# Reading an antibody interface on a death domain-containing protein

The surface this antibody Fv covers is mostly helical, with glutamates and glutamines set among nonpolar side chains. It belongs to a death domain-containing protein from Muraenolepis orangiensis.

Target sequence: MPNKFNVRRGQDLSEIQLLQVAETLGQEWEQAAIYLKLSITDLDNIKAERQASVSMQKLKMLVLWKKQRPPGEATAQHLLSSLEDLKDLSCEARQILEEMMKE

Starting design: VH: QVQLVQSGAEVKKPGESVKVSCKASGYTFTVGFIHWVRQAPGQGLEWMGWILPQSGRTQYNEKFKGRVTITADKSTSTAYMELSSLRSEDTAVYYCARYFGFRSYWGQGTTVTVSS VL: DIQMTQSPSSLSASVGDRVTITCKASQNIGSLLAWYQQKPGKAPKLLISSASSLQSGVPSRFSGSGSGTDFTLTISSLQPEDFATYFCQQLLDPPHTFGQGTKVEIK

Folding the sequences together gives this model.
């Protein structure tokens, strides 16, 4: 439904949507953090805090990216655009973000 | 409309294997995850694992590691769960599920009975 | 693994009653919790995602609240079709564990 899927145009990604994206990321997720302009210190802190779970590390990385952006600038389109030059980004991550933009 | 249609009921003996299919329709099969969940009679739900159909990448509940294999066939839009070395406690209804955004879709369930 | 503890395991209620079911996670899961309704012989049906987001087509008498470790599913005025078993599930980290379930029965 166009109206239903367009009602949230420009809306920031929710925690559940960020989780779904994070779960698609593979070993390239640390490079993704660099493209999202997180510092090496941010990345080190995330890894130290969540040593037992790479899944939690990936989610926290995306949550931190969202927190650092102005409201309305952490949408699926913004995330995909920020990662567009990351050649190793998983196909699943691109596909899930593209599908979220349609909604 | 998203649909997940599973294969029919199975009766097995201890030590055998079972392979349950889950045919997906109504969405792009390669986008997102297919999860597998089981439920023993009168019991709660138990997460078994997921697959990303595009790459075949999986993650399993360690409880089942070594006995469960989840696969996907992109050409038929079908996911499979195979459980080997069956035991009587593996008697359960097995579900596939798609969870995307704020929605979830479940197969109808496949009853697997393991009896000696 | 993250453990999910539901309370109560069962309850008896009458049509019109307010019903409250709780779910406690063994560690902070943020808002990454789902609630399901399951009727006998049927697959679970998602009622609430992200702790409080009501699914399309689910009656407004259902609501969810909480974050972190303590979560609540509330049915404000129980209807005949609400007699079922309810499960929570944490979505933060594999294995994505479920609570043991709460059976809501006719008094």
């Amino acid at each position: 439904m166009p109206n239903k899927f367009n009602v949230r145009r420009g809306q920031d990604l929710s925690e559940i949507q960020l989780l779904q994206v994070a779960e698609t990321l593979g070993q390239e997720w640390e490079q993704a953090a660099i493209y999202l302009k997180l510092s090496i210190t941010d990345l080190d802190n995330i890894k130290a805090e969540r040593q037992a779970s790479v899944s939690m590390q990936k989610l926290k990385m995306l949550v931190l990216w969202k927190k650092q952006r102005p409201p309305g600038e952490a949408t699926a389109q913004h995330l995909l655009s920020s990662l567009e030059d990351l050649k190793d980004l998983s196909c699943e991550a691109r596909q899930i973000l593209e599908e979220m933009m349609k909604e | 409309q998203v649909q997940l249609v599973q294969s029919g009921a199975e009766v097995k003996k201890p030590g055998e294997s079972v392979k349950v299919s889950c045919k997906a329709s109504g969405y792009t099969f390669t986008v997102g995850f297919i999860h597998w969940v089981r439920q023993a009679p009168g019991q709660g739900l138990e997460w078994m694992g997921w697959i990303l159909p595009q790459s075949g990448r999986t993650q399993y509940n360690e409880k089942f590691k070594g006995r469960v294999t989840i696969t996907a066939d992109k050409s038929t839009s079908t996911a499979y769960m195979e459980l080997s070395s069956l035991r009587s406690e593996d008697t359960a209804v097995y579900y596939c599920a798609r969870y995307f955004g704020f929605r979830s879709y479940w197969g109808q369930g496949t009853t697997v009975t393991v009896s000696s | 693994d993250i453990q999910m503890t539901q309370s109560p395991s069962s309850l008896s209620a009458s049509v019109g009653d307010r019903v409250t079911i709780t779910c406690k996670a063994s560690q902070n899961i943020g808002s990454l919790l789902a609630w399901y309704q399951q009727k006998p012989g049927k697959a679970p049906k998602l009622l609430i995602s992200s702790a409080s987001s009501l699914q399309s087509g689910v009656p407004s008498r259902f609501s969810g609240s909480g974050s972190g470790t303590d979560f609540t599913l509330t049915i404000s005025s129980l209807q005949p079709e609400d007699f079922a078993t309810y499960f929570c599930q944490q979505l933060l980290d594999p294995p994505h564990t479920f609570g043991q379930g709460t059976k809501v029965e006719i008094k």

All structures and outcomes here are computed predictions, plausible but untested by experiment. Numbering is sequential along each chain. Binder residues carry the label VH or VL, and unlabelled residues belong to the target. Each round is compared with the working design, the best found so far.

## Round 1

Problem: VL leucine 32 to valine shortens a side chain resting against the target's Glu15, Ile16 and Leu19. How does the complex respond?

Solution: The substitution is predicted to destabilize it and is dropped. Valine reaches only Glu15, and several VH contacts rearrange. Leucine's length is probably needed to cover nonpolar Ile16 and Leu19.

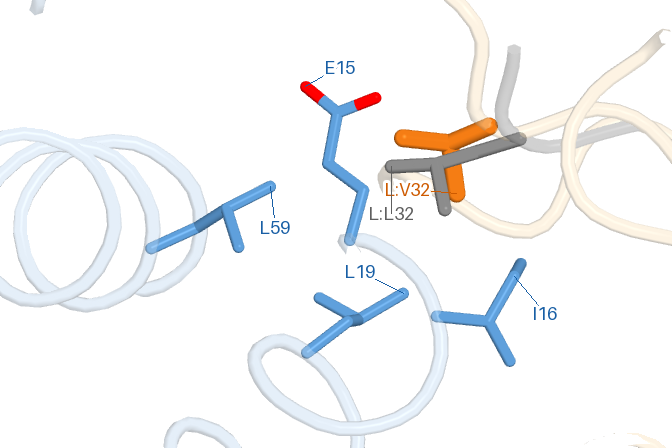
VL leucine 32 to valine, with the old side chain gray, the new one orange, and target residues Glu15, Ile16 and Leu19 blue. The close-ups each come from a single predicted structure, whose polar contacts are dashed; the text counts only contacts that most of the models share.

## Round 2

Problem: VH leucine 52 to tryptophan enlarges a residue lying against Thr24 and Glu92. What does the bulk do?

Solution: It is predicted to be tolerated, without benefit, so leucine stays. Tryptophan keeps both contacts, reaches Ile96 and hydrogen-bonds to Gln95. However, VH Phe33 loses Glu23 and Thr24, so gains and losses may cancel.

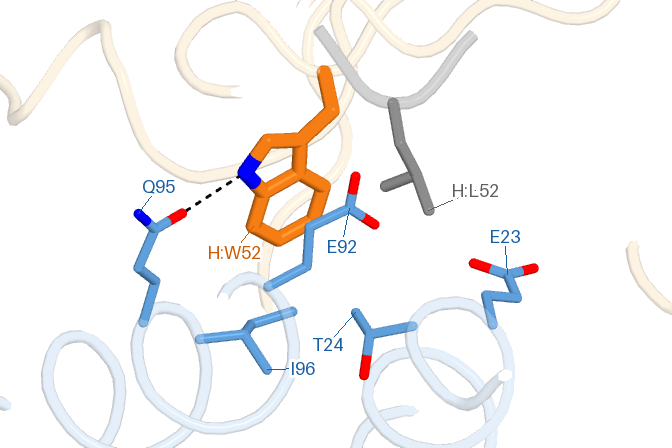
VH leucine 52 to tryptophan, near Thr24, Glu92, Gln95 and Ile96.

## Round 3

Problem: This round combines VH serine 55 to tyrosine, VL serine 50 to tyrosine and VL histidine 96 to arginine. The old residues respectively hydrogen-bond to Glu92, graze Ile16 and hydrogen-bond to Glu23. What follows?

Solution: The modelled interface deteriorates, and none is kept. VH Tyr55 trades the Glu92 bonds for contact with Cys91, while VL Arg96 forms a salt bridge with Glu23. VL Tyr50 hydrogen-bonds to Glu15, but VL Ser31 and VL Leu32 lose interactions there, suggesting competition for that glutamate. No single substitution can be blamed.

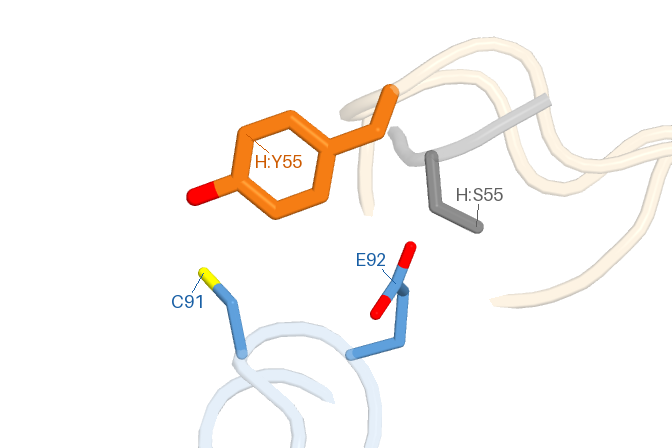
VH serine 55 to tyrosine, beside Cys91 and Glu92.

## Round 4

Problem: VH leucine 52 to lysine, VH phenylalanine 102 to arginine and VL serine 31 to glutamate all add charge. The leucine touches Thr24 and Glu92, the phenylalanine touches Ile16, and the serine hydrogen-bonds to Glu15. How does the set fare?

Solution: It is predicted to be severely damaging and is discarded. VH Lys52 forms a salt bridge with Glu92, and VH Arg102 hydrogen-bonds to Gln11 and the Asp12 backbone, but the binder shifts position. VL Glu31 sits close to Glu15, so repulsion may contribute, although its effect is not isolated.

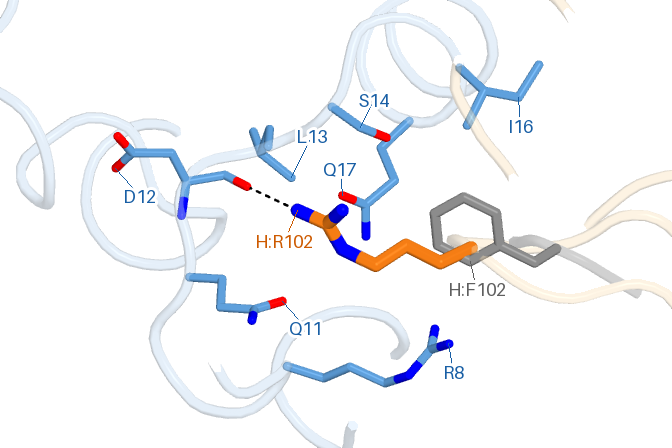
VH phenylalanine 102 to arginine, with Gln11, Asp12, Ile16 and Gln17.

## Round 5

Problem: VH leucine 52 to serine puts a small polar group where leucine meets Thr24 and Glu92. What is the effect?

Solution: The modelled interface holds about steady, and leucine remains. Serine hydrogen-bonds to Glu92, perhaps offsetting the lost packing and the hydrogen bonds that disappear elsewhere. This position apparently accepts very different sizes.

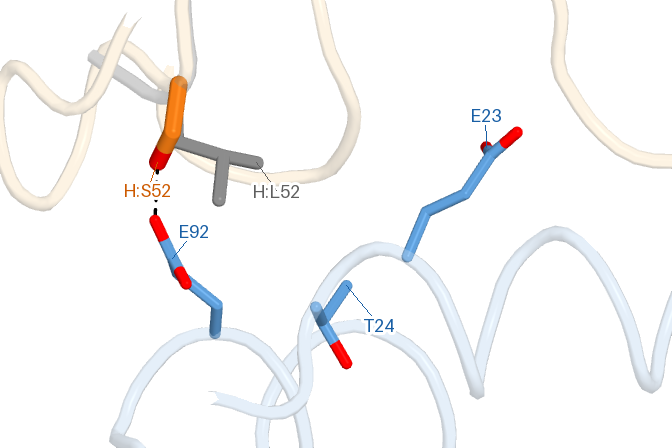
VH leucine 52 to serine, near Glu23, Thr24 and Glu92.

## Round 6

Problem: VH valine 31 to asparagine introduces an amide where valine leans on Gln95 and Glu99. Does it help or hurt?

Solution: It is expected to hurt badly, so valine stays. Asparagine hydrogen-bonds to Glu99 but gives up the packing. Glutamine and glutamate have nonpolar stems, and covering them may be worth more than a bond that competes with water.

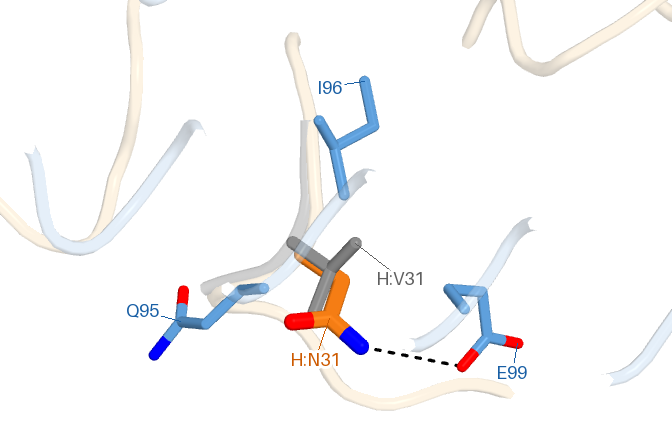
VH valine 31 to asparagine, with Gln95, Ile96 and Glu99.

## Round 7

Problem: VL serine 50 to glycine removes a side chain that only brushes Ile16. What happens?

Solution: The substitution is predicted to be neutral and is not adopted. Glycine is just as marginal to Ile16, suggesting that the serine hydroxyl contributes little.

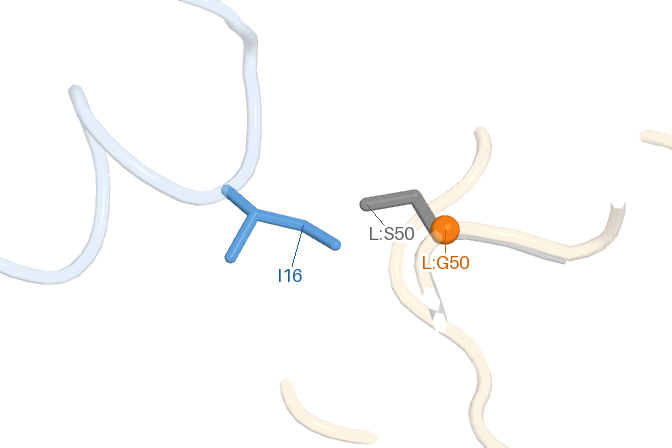
VL serine 50 to glycine, near Ile16.

## Round 8

Problem: VL glycine 30 to asparagine adds a side chain at a position that scarcely meets Glu15. How does the complex respond?

Solution: Asparagine is predicted to stabilize it and joins the working design. It hydrogen-bonds to Glu15, while VL Ser31 loses a bond to that residue. The amide may be the better-placed donor for this carboxylate.

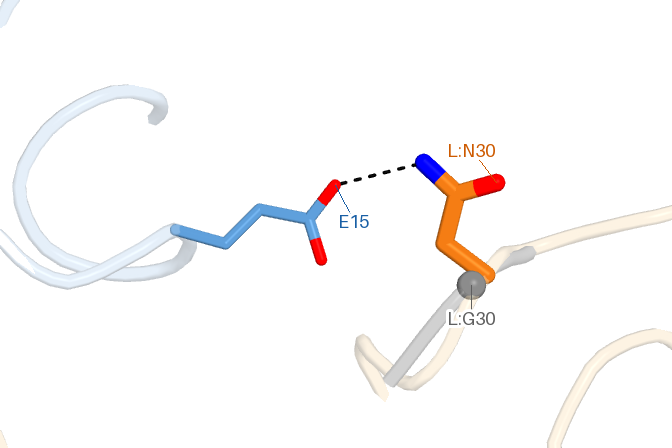
VL glycine 30 to asparagine, beside Glu15.

## Round 9

Problem: VH serine 55 to methionine accompanies VL leucine 32 to arginine and VL leucine 91 to phenylalanine. The serine hydrogen-bonds to Glu92, both leucines touch Ile16, and VL Leu32 also meets Glu15 and Leu19. What results?

Solution: The modelled interface deteriorates sharply, and the set is rejected. The binder cannot be placed reliably, so its new contacts are unknown. Bulk and charge around Ile16 are a possible cause, but the three effects cannot be separated.

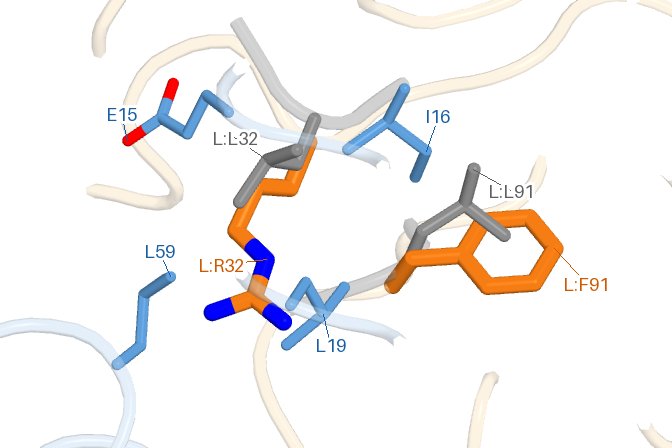
VL leucine 32 to arginine and VL leucine 91 to phenylalanine, overlaid on the working design's pose near Glu15, Ile16 and Leu19.

## Round 10

Problem: VH phenylalanine 102 to aspartate swaps a ring, now touching Ser14 and Ile16, for a short acid. Which way does this go?

Solution: Aspartate is predicted to be advantageous and is carried forward. It hardly reaches Ile16. Elsewhere, VH Phe33 gains contact with Gln20, and VH Arg57 exchanges a Glu92 salt bridge for a hydrogen bond to the Glu23 backbone. These contacts do not clearly explain the gain.

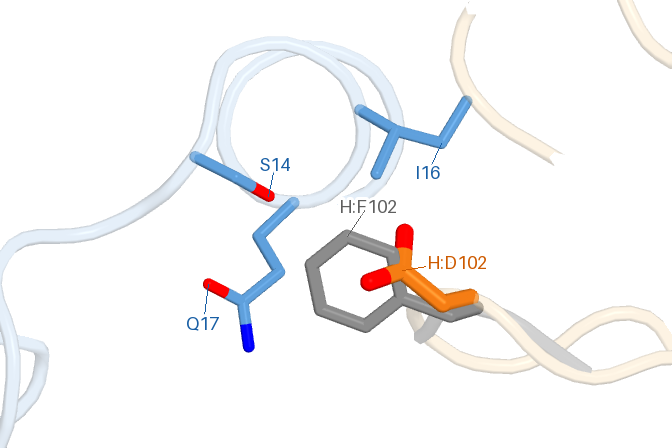
VH phenylalanine 102 to aspartate, with Ser14, Ile16 and Gln17.

## Round 11

Problem: VH glutamine 54 to serine shortens a polar residue lying along Cys91 and Glu92. What does that do?

Solution: It is predicted to destabilize the complex greatly, so glutamine stays. Serine retains Glu92 but loses Cys91, which suggests that polarity cannot make up for reach here.

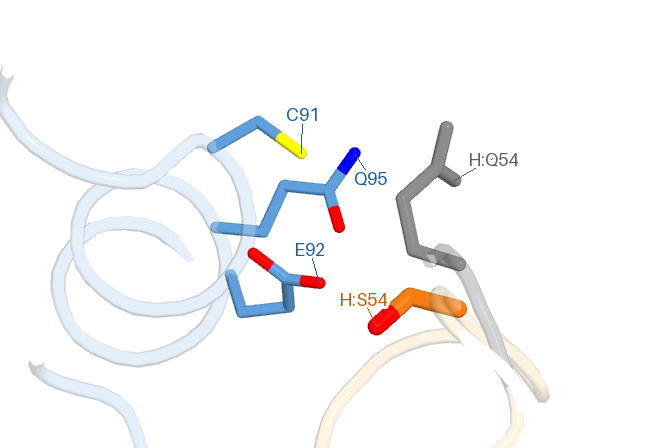
VH glutamine 54 to serine, near Cys91, Glu92 and Gln95.

## Round 12

Problem: VH leucine 52 to isoleucine, VH glutamine 54 to leucine and VL glutamine 55 to leucine come together. The first position touches Thr24 and Glu92, the second Cys91 and Glu92, and the third makes no consistent target contact. How do they fare?

Solution: Together they are expected to hurt, and all are dropped. Both VH positions keep their partners, VH Leu54 adds Gln95, and VL Leu55 remains unengaged. Elsewhere, VH Ser55 loses its backbone bond to Glu92, and VL packing on Glu15 and Met56 thins. With new bonds to Gln95 also appearing, the contacts give no clear cause.

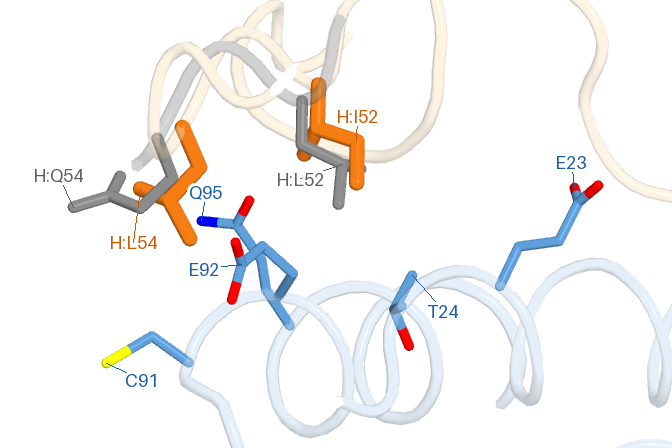
VH glutamine 54 to leucine and VH leucine 52 to isoleucine, with Thr24, Cys91, Glu92 and Gln95.

## Round 13

Problem: VH glycine 32 to phenylalanine installs a ring at a position just within reach of Ile96. What follows?

Solution: The ring is predicted to be highly damaging, and glycine is retained. No dependable bound arrangement emerges. There may be too little room, or the loop may need glycine's backbone freedom.

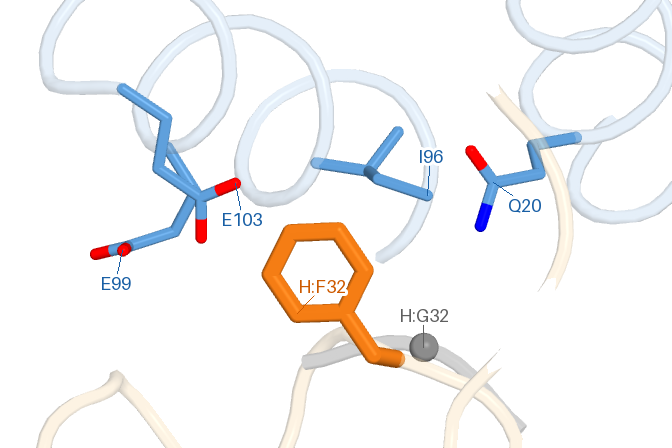
VH glycine 32 to phenylalanine, near Gln20, Ile96, Glu99 and Glu103.

## Round 14

Problem: VH tyrosine 99 to serine removes the ring from a residue that now only skims Gln20. How much does it matter?

Solution: The substitution is predicted to be tolerated, leaving the working design unchanged. Serine skims Gln20 too, so the tyrosine ring probably adds little at this stage.

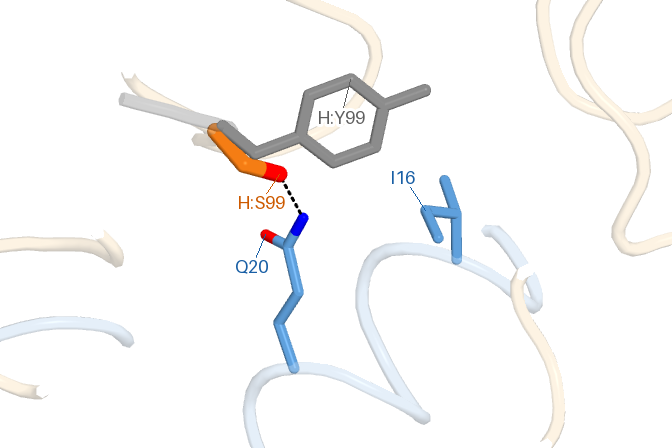
VH tyrosine 99 to serine, with Ile16 and Gln20.

## Round 15

Problem: VH serine 55 to lysine joins VH tyrosine 99 to tryptophan and VH phenylalanine 100 to tryptophan. The serine hydrogen-bonds to Glu92, the tyrosine grazes Gln20, and the phenylalanine covers Ile96, Glu99 and Met100. What is the net effect?

Solution: The modelled interface improves, and all three are kept. VH Lys55 gives up the Glu92 bonds and rests on Cys91, while VH Trp99 hydrogen-bonds to Gln20 through its own backbone. VH Trp100 keeps phenylalanine's partners and adds packing and a hydrogen bond with Glu103. Its larger ring and NH donor plausibly suit this partly nonpolar, partly acidic patch, though no substitution can take sole credit.

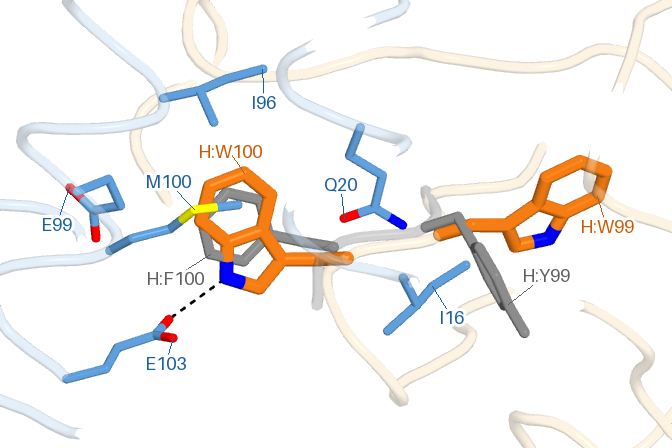
VH phenylalanine 100 to tryptophan and VH tyrosine 99 to tryptophan, with Gln20, Ile96, Glu99, Met100 and Glu103.

## Round 16

Problem: VH valine 31 to glutamine comes with VL serine 31 to glycine and VL proline 94 to arginine. The valine sits against Gln95, Ile96 and Glu99, the serine brushes Glu15, and the proline lightly meets Glu23 and Ser55. What happens?

Solution: The combination is expected to hurt considerably and is discarded. VL Arg94 gains a salt bridge with Glu23 and a hydrogen bond to Ser55, while VL Gly31 makes no lasting contact. VH Gln31 hydrogen-bonds to Glu99 but loses Gln95 and Ile96. This echoes round 6, making lost valine packing a likely, though unisolated, contributor.

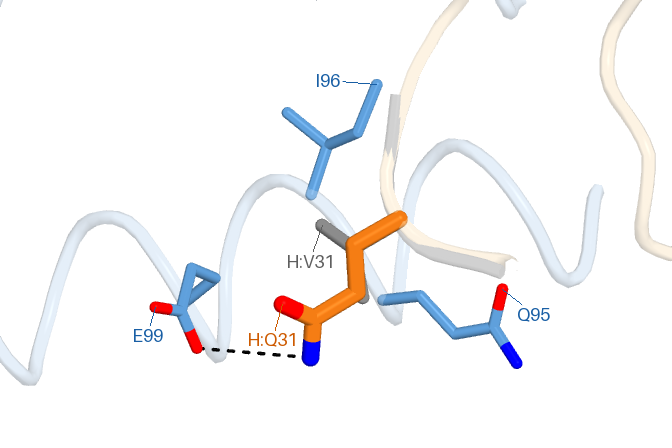
VH valine 31 to glutamine, beside Gln95, Ile96 and Glu99.

## The resulting design

The best design overall emerges from round 15 and is predicted to form a far more favorable complex than the start. It carries VL Asn30, VH Lys55, VH Trp99, VH Trp100 and VH Asp102, and its interface is modelled with confidence.

Final design: VH: QVQLVQSGAEVKKPGESVKVSCKASGYTFTVGFIHWVRQAPGQGLEWMGWILPQKGRTQYNEKFKGRVTITADKSTSTAYMELSSLRSEDTAVYYCARWWGDRSYWGQGTTVTVSS VL: DIQMTQSPSSLSASVGDRVTITCKASQNINSLLAWYQQKPGKAPKLLISSASSLQSGVPSRFSGSGSGTDFTLTISSLQPEDFATYFCQQLLDPPHTFGQGTKVEIK

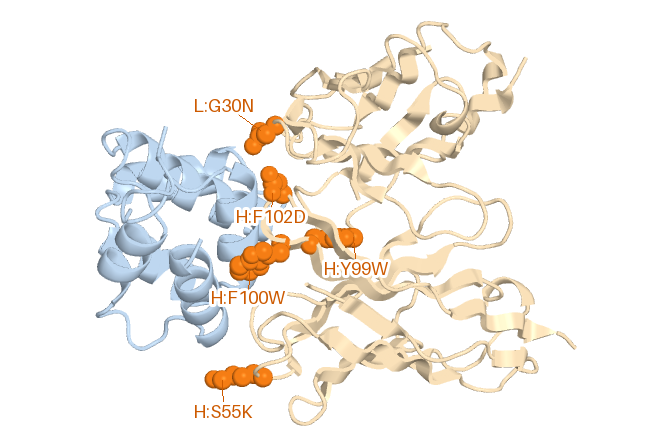
The whole final complex, with the target pale blue, the binder pale orange and side chains that differ from the start as orange spheres.

## What this target wants from a binder

The predictions favor nonpolar cover on both helical stretches: VL Leu32 over Ile16 and Leu19, with VL Leu91 alongside, and VH Val31 against Gln95, Ile96 and Glu99. They also favor glutamine at VH 54, reaching Cys91, and tryptophan at VH 100, at least in company with VH Lys55 and VH Trp99.

Among polar contacts, they favor an amide at VL 30 for Glu15, while the best design retains hydrogen bonds from VL His96 to Glu23 and from the VH Trp99 and VH Gly101 backbones to Gln20. VH 52 accepts varied side chains, and VH 102 does better with aspartate than phenylalanine.

The predictions argue against shortening VL 32 or VH 54, placing amides at VH 31, and putting a bulky ring at VH 32. More tentatively, they disfavor an acid beside Glu15 and bulky or charged replacements for the VL leucines at Ile16.